The target was a DUF465 domain-containing protein from Cupriavidus.

Target sequence: MHPALEVTRNIEEDLEDLDETDQAIERLGKRIDAQQQRIAHLKRDGIASETAEQIRANMCDSLKELIMHRALVMHAITYRH

Starting minibinder sequence: MSKKLSEEEKRAILKGFKFFQRFYEKLTDYLDKKAEKGDEKAEKILEIIDKAFVEMFKAFRKLL

Structure prediction before any mutation:
């Protein structure tokens, strides 16, 4: 159990990473909501929305990646210590 | 082309993901504020960023 003596520092860093990831997830969710509203406006005005829809899809994929990353950080906290 | 990774390599990839996550957050936060005020350059850059960063995030995860 060599890492036990350094556990506190590694845990604090991992907890900071988790908090930052949660903030990123929340903010990206707000960006996705705003993009959805932009798409709705484009469609109501009869303006092409295909690029905006692809951008929203990319944002959603990035959100999935952030959520999976959060799970990996949580796993590392659990198994490192 | 999957490859078995050591624990050191996995940690480096996770740190790389974190670096790009932080960069993405800081850049989009700044540019979103500019775009809300009608900055057309900021809007164009945000479009590029959201196309590029999804592929970057996916690439880091696929290495794990």
């Amino acid at each position: 159990m060599h890492p036990a003596l350094e556990v506190t520092r590694n845990i604090e860093e991992d907890l900071e990473d988790l908090d930052e990831t949660d903030q990123a997830i929340e903010r990206l969710g707000k960006r996705i909501d705003a993009q959805q509203q932009r798409i709705a406006h484009l469609k109501r005005d009869g303006i092409a929305s295909e690029t905006a829809e692809q951008i929203r899809a990319n944002m959603c994929d990035s959100l999935k990646e952030l959520i999976m990353h959060r799970a990996l950080v949580m796993h590392a906290i659990t198994y490192r210590h | 082309m999957s490859k078995k990774l050591s624990e050191e390599e996995k940690r480096a990839i996770l740190k790389g993901f974190k670096f790009f996550q932080r960069f993405y957050e800081k850049l989009t936060d700044y540019l979103d504020k500019k775009a809300e005020k009608g900055d057309e350059k900021a809007e164009k850059i945000l479009e590029i960023i959201d196309k590029a960063f999804v592929e970057m995030f996916k690439a880091f995860r696929k290495l794990l």

All structures and outcomes here were computed, with predictions rather than assays deciding each comparison.

The first candidate carried Lys18Met and Asp32Lys in the binder's first helix, and it ranked worse than the starting design, which remained the template for further swaps. Lys18 had formed a salt bridge with target Asp17, and Asp32 had paired with target Arg27 and Arg31. The binder now adopted a different pose, with Met18 against target Ala24 and Leu66, and Lys32 hydrogen bonded to target Gln35 and lying against target Arg38. The lost charge pairs had plausibly helped to align the helices, although neither swap could be blamed separately.

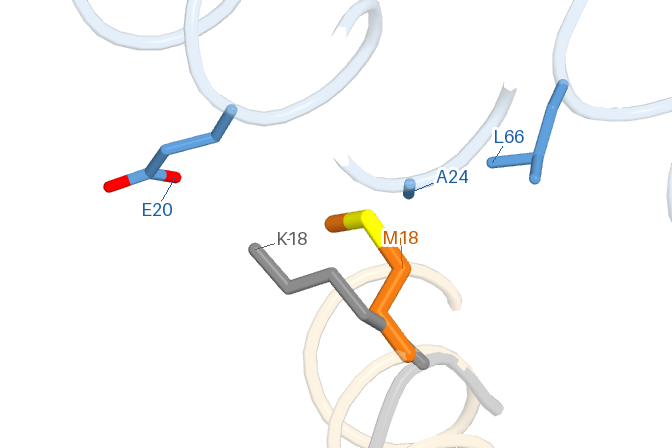
Lys18Met near target Glu20, Ala24 and Leu66, with the old binder laid onto the new pose (old side chain gray, new side chain orange, target residues blue). Only one of the repeated predictions is pictured each time, with dashes for its possible hydrogen bonds; a bond that most other predictions lack is treated as absent in the text.

Lys15Arg and Glu25Gln, also in the first helix, were together predicted to boost binding greatly. Lys15 had lacked a stable partner, whereas Arg15 formed a salt bridge with target Glu13. Glu25 had rested on target Ala24, while Gln25 lay against target Arg27 and hydrogen bonded to it through its own backbone. Binder Glu43 and Glu47 also gained contact with target Thr51. Arginine's broad, charged tip suits a carboxylate partner, which may explain part of the gain, but the swaps were not tested apart. Both entered the template.

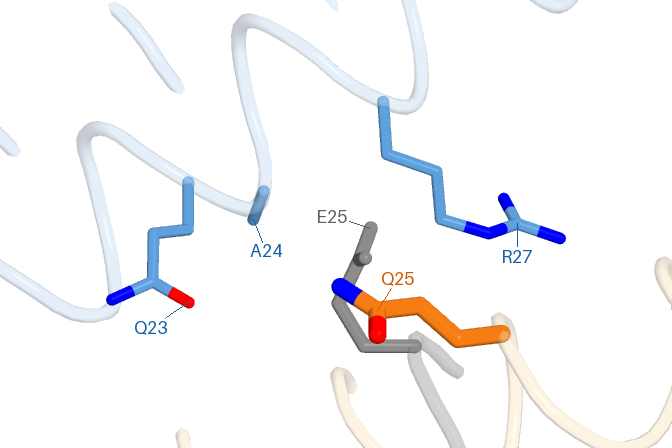
Glu25Gln with target Gln23, Ala24 and Arg27.

A candidate combining Ala35Leu in the first helix with Glu43Tyr in the second ranked worse and was set aside. The backbone of Ala35 had hydrogen bonded to target Arg38, but Leu35 made no lasting contact. Glu43 had formed a salt bridge with the same arginine and touched target Thr51. Tyr43 instead hydrogen bonded to target Gln35 and Arg38 and packed against target Arg38 and Ile55. These new contacts apparently did not repay the loss of the charge pair and backbone bond.

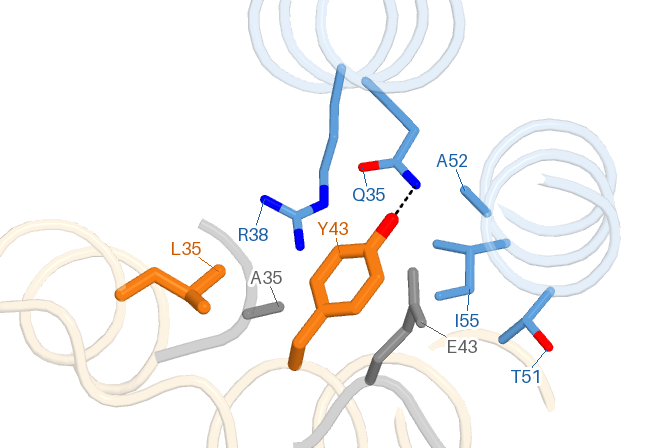
Glu43Tyr and Ala35Leu with target Gln35, Arg38, Thr51 and Ile55.

Glu47Arg, in the second helix, was predicted to diminish binding sharply and was not kept. Arginine lay against target Thr51, Gln54 and Ile55 just as glutamate had, so the contacts did not explain the result. One possibility was that a positive charge was unwelcome in a part of the binder that faced the target's Arg31 and Arg38.

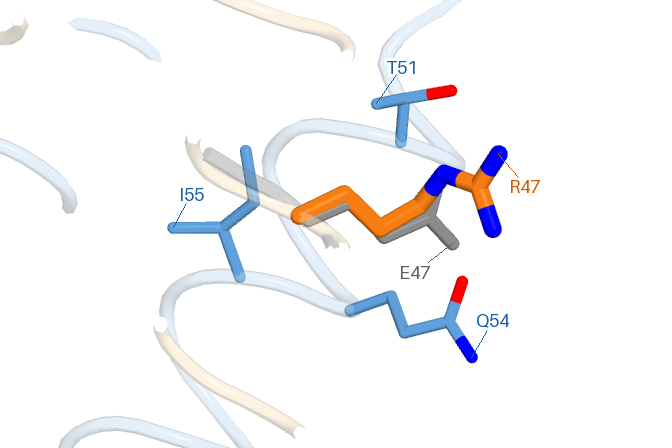
Glu47Arg with target Thr51, Gln54 and Ile55.

With Asp32Glu, the next candidate ranked far worse than the template, which kept its aspartate. Either acid packed against target Arg31 and formed a salt bridge with it. The losses lay elsewhere: binder Glu7 parted from target Arg80, binder Arg11 from the backbone of target Asn10, and binder Glu43 from target Thr51. Accommodating an extra methylene group may have strained the fit along the helix, even though the local pairing survived.

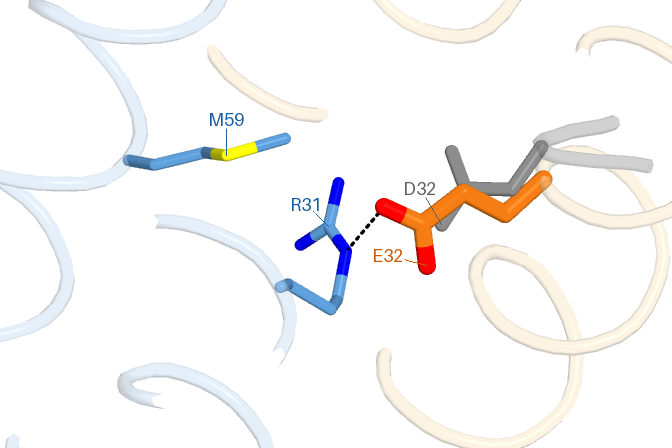
Asp32Glu with target Arg31 and Met59.

Glu47Asp, which shortened an acidic side chain, was expected to diminish binding greatly, and the template stayed as it was. Asp47 still touched target Ile55 and gained a hydrogen bond to target Asn58, but it no longer reached target Thr51 or Gln54. Farther away, binder Phe17 lost its packing with target Leu66, as did binder Tyr24 with target Leu28. Negative charge alone was evidently insufficient at position 47, and the loss of hydrophobic packing may have contributed.

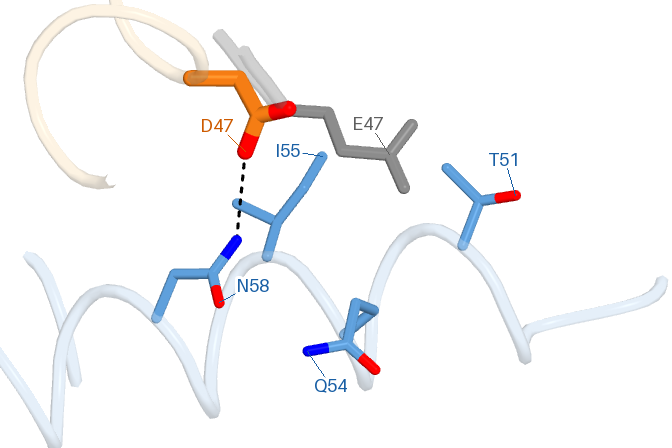
Glu47Asp with target Thr51, Gln54, Ile55 and Asn58.

Lys51Tyr, one turn along the second helix, ranked far worse and was discarded. Both side chains only grazed target Asn58, leaving no local explanation for so large an effect. Elsewhere, the salt bridges from binder Asp29 to target Arg27 and from binder Glu7 to target Arg80 disappeared, suggesting that this peripheral swap acted indirectly.

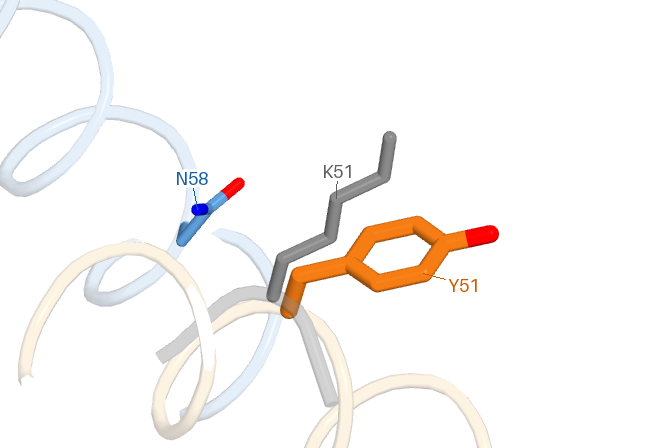
Lys51Tyr with target Asn58.

When Tyr24Leu in the first helix was paired with Glu47Arg, the candidate ranked worse, and neither swap was retained. Tyr24 had packed against target Leu28 and hydrogen bonded to target Arg31. Leucine, shorter and without a hydroxyl group, made no persistent contact. Arg47 hydrogen bonded to target Gln54 and stayed against target Ile55 but left target Thr51, while binder Phe17 came away from target Leu66 and His69. Because Glu47Arg had been damaging alone, the decline could not be assigned to the missing tyrosine.

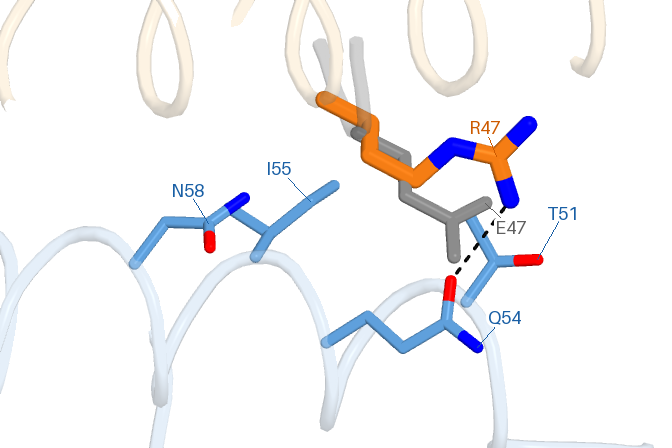
Glu47Arg with target Thr51, Gln54, Ile55 and Asn58.

Lys10Arg, near the start of the first helix, was predicted to boost binding. Where lysine had found no consistent partner, arginine formed a salt bridge with target Asp14, and nearby binder Glu7 gained packing against target Asn10. Since the charge was unchanged, the benefit probably came from arginine's longer reach and its ability to offer paired hydrogen bonds to a carboxylate. Arg10 joined Arg15 and Gln25 in the template.

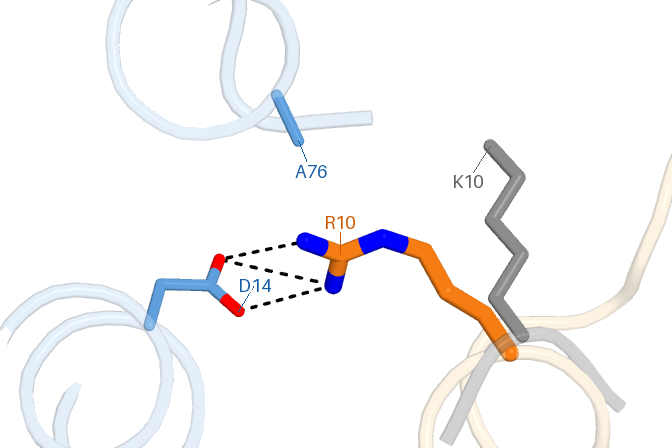
Lys10Arg with target Asp14 and Ala76.

The second-helix swaps Glu47Asn and Asp50Glu left predicted binding essentially unchanged and were not adopted. Asn47 preserved the contacts with target Thr51, Gln54 and Ile55. Glu50 kept aspartate's salt bridge with target Arg31 and added packing against target Met59, although binder Tyr24 lost contact with target Leu28. An acid at position 47 was therefore dispensable in this setting, but one swap might have compensated for the other.

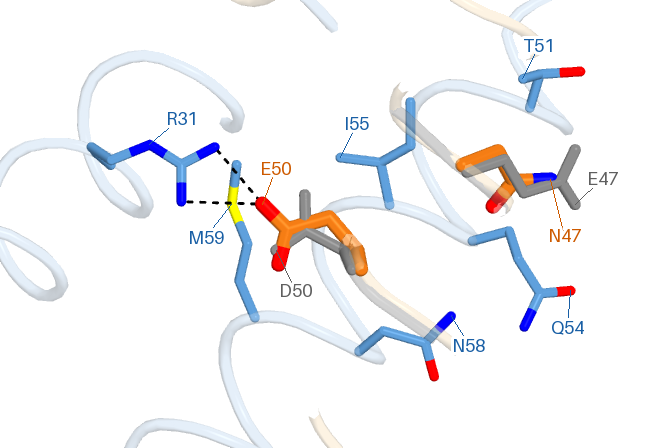
Glu47Asn and Asp50Glu with target Arg31, Thr51, Gln54, Ile55 and Met59.

Asp29Ala, in the first helix, ranked far worse, so the aspartate stayed. Asp29 had formed a salt bridge with target Arg27, which alanine's methyl group could not replace. The distant bridge between binder Arg10 and target Asp14 also vanished, along with the packing of binder Arg11 against target Glu13. The pairing with Arg27 thus appeared to help position the whole helix.

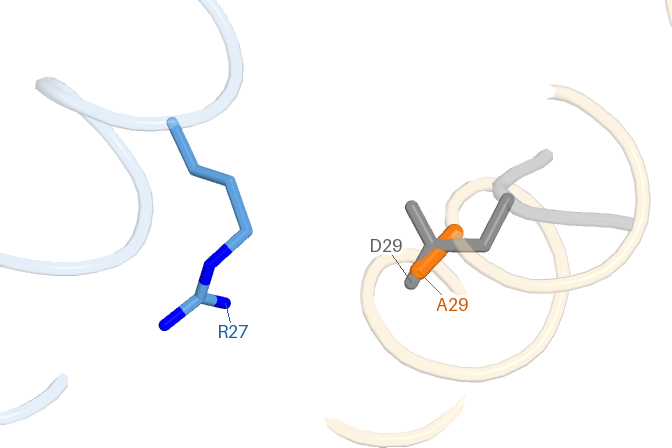
Asp29Ala with target Arg27.

Together, Lys18Met and Gln25Ala were predicted to diminish binding severely, and both were dropped. Lys18 had paired with target Asp17 and rested against target Glu20, whereas Met18 settled on target Thr21, Ala24 and Leu66. Ala25 still touched target Arg27 but lacked the backbone hydrogen bond made by Gln25. The pose shifted, and binder Arg10 lost its bridge to target Asp14. Methionine may have drawn the helix toward a less polar patch, although the alanine's share was unresolved.

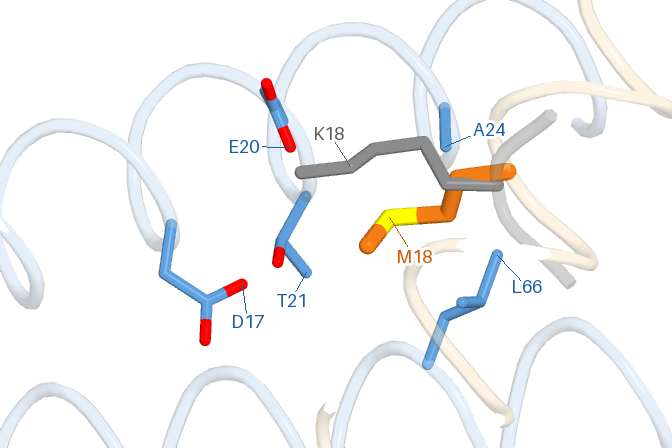
Lys18Met with target Asp17, Glu20, Thr21, Ala24 and Leu66, the old binder laid onto the new pose.

The candidate bearing Lys18Met alone ranked far worse than the template, which retained lysine. The bridge to target Asp17 was again lost, as Met18 lay against target Glu20, Thr21 and Ala24 and its backbone hydrogen bonded to target Arg27. Once more the pose moved and binder Arg10 separated from target Asp14. This swap was thus sufficient for a large decline. Since every candidate containing it changed pose, Lys18 probably held the binder in register with the target's acidic stretch.

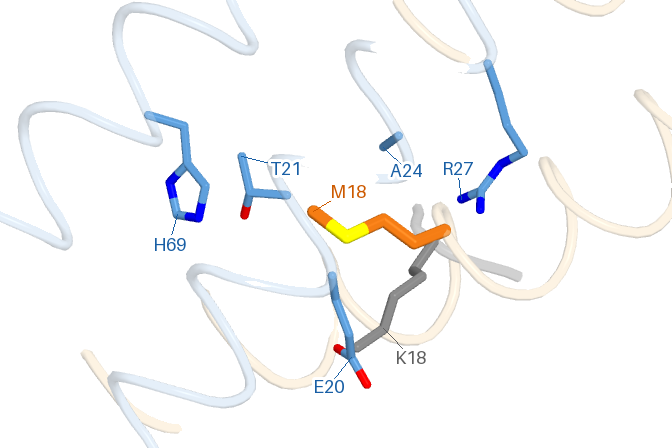
Lys18Met with target Glu20, Thr21, Ala24, Arg27 and His69, the old binder laid onto the new pose.

Asp32Glu, now made in the template containing Arg10, ranked worse and was not carried forward. Glutamate again preserved the packing and salt bridge with target Arg31, and binder Glu43 again lost contact with target Thr51. The penalty was milder than before, but its recurrence suggested that the shorter acid fitted better, for reasons the local contacts did not reveal.

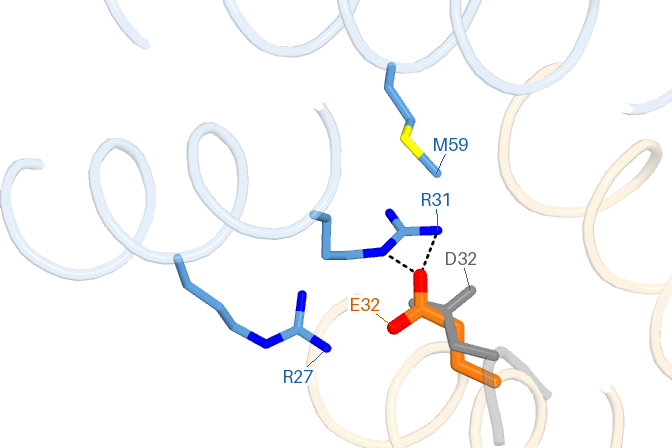
Asp32Glu with target Arg27, Arg31 and Met59.

Gln21Leu, midway along the first helix, ranked about level with the template and did not replace it. Both residues packed against target Ala24, while the bridge from binder Arg15 to target Glu13 was lost. A more hydrophobic side chain brought no evident advantage here. The result also cautioned against crediting the Arg15 bridge alone for the earlier large gain.

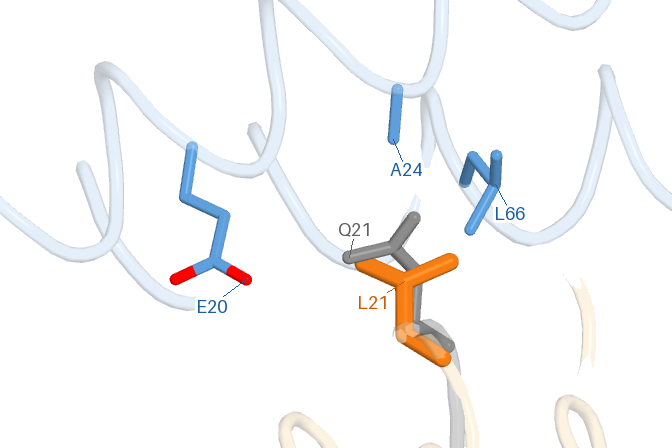
Gln21Leu with target Glu20, Ala24 and Leu66.

A candidate with the first-helix swaps Glu7Asn and Phe17Gln was predicted to diminish binding greatly and was rejected. Glu7 had packed against target Asn10 and hydrogen bonded to it, but the shorter Asn7 scarcely reached it. Phe17 had covered target Leu66 and His69. Gln17 kept contact with the histidine and added a hydrogen bond to it, yet lost the leucine. A polar amide was probably a poor substitute for an aromatic ring on this patch, although the two swaps were not separated.

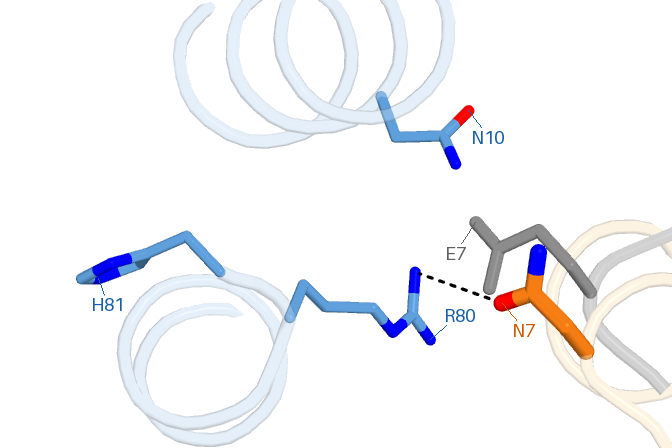
Glu7Asn with target Asn10, Arg80 and His81.

The best design overall carried Lys10Arg, Lys15Arg and Glu25Gln. It ranked far better than the starting design, and its interface was predicted with confidence.

Final sequence: MSKKLSEEERRAILRGFKFFQRFYQKLTDYLDKKAEKGDEKAEKILEIIDKAFVEMFKAFRKLL

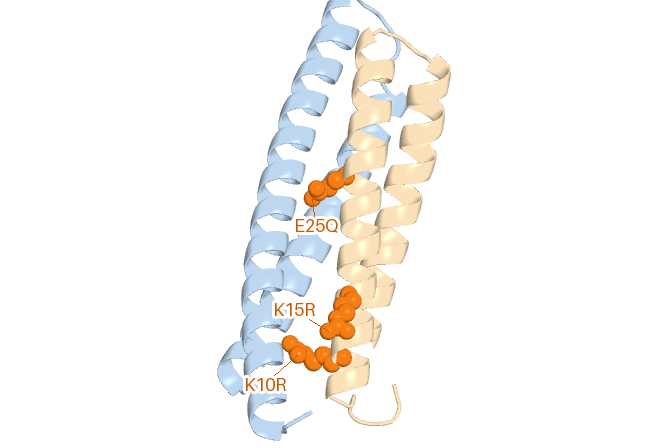
The whole final complex, with the target in pale blue, the binder in pale orange and the side chains of Lys10Arg, Lys15Arg and Glu25Gln as orange spheres.

Taken together, the predictions favored a binder whose first helix complemented the charges along the target. Basic side chains at binder positions 10, 11, 15, 18 and 22 faced the target's Glu13, Asp14, Asp17 and Glu20, with the clearest evidence for arginine at 10 and lysine at 18. Farther along, aspartates at 29 and 32 met target Arg27 and Arg31, while binder Gln25 was supported only in combination with Arg15. Aromatic side chains at 17 and 24 covered target Leu66 and Leu28, although neither was varied alone.

In the second helix, acids at 43 and 50 paired with target Arg38 and Arg31. Position 47 suited glutamate, or asparagine alongside binder Glu50, lying against target Thr51, Gln54 and Ile55. Binder Val54, Phe57, Lys58, Arg61 and the terminal Leu64 completed the interface but went untested. The predictions disfavored removing the charges at 18 and 29, lengthening the acid at 32, placing arginine or aspartate at 47, and introducing tyrosine at 51. They favored keeping the established salt bridges and matching the target in side-chain length as well as charge.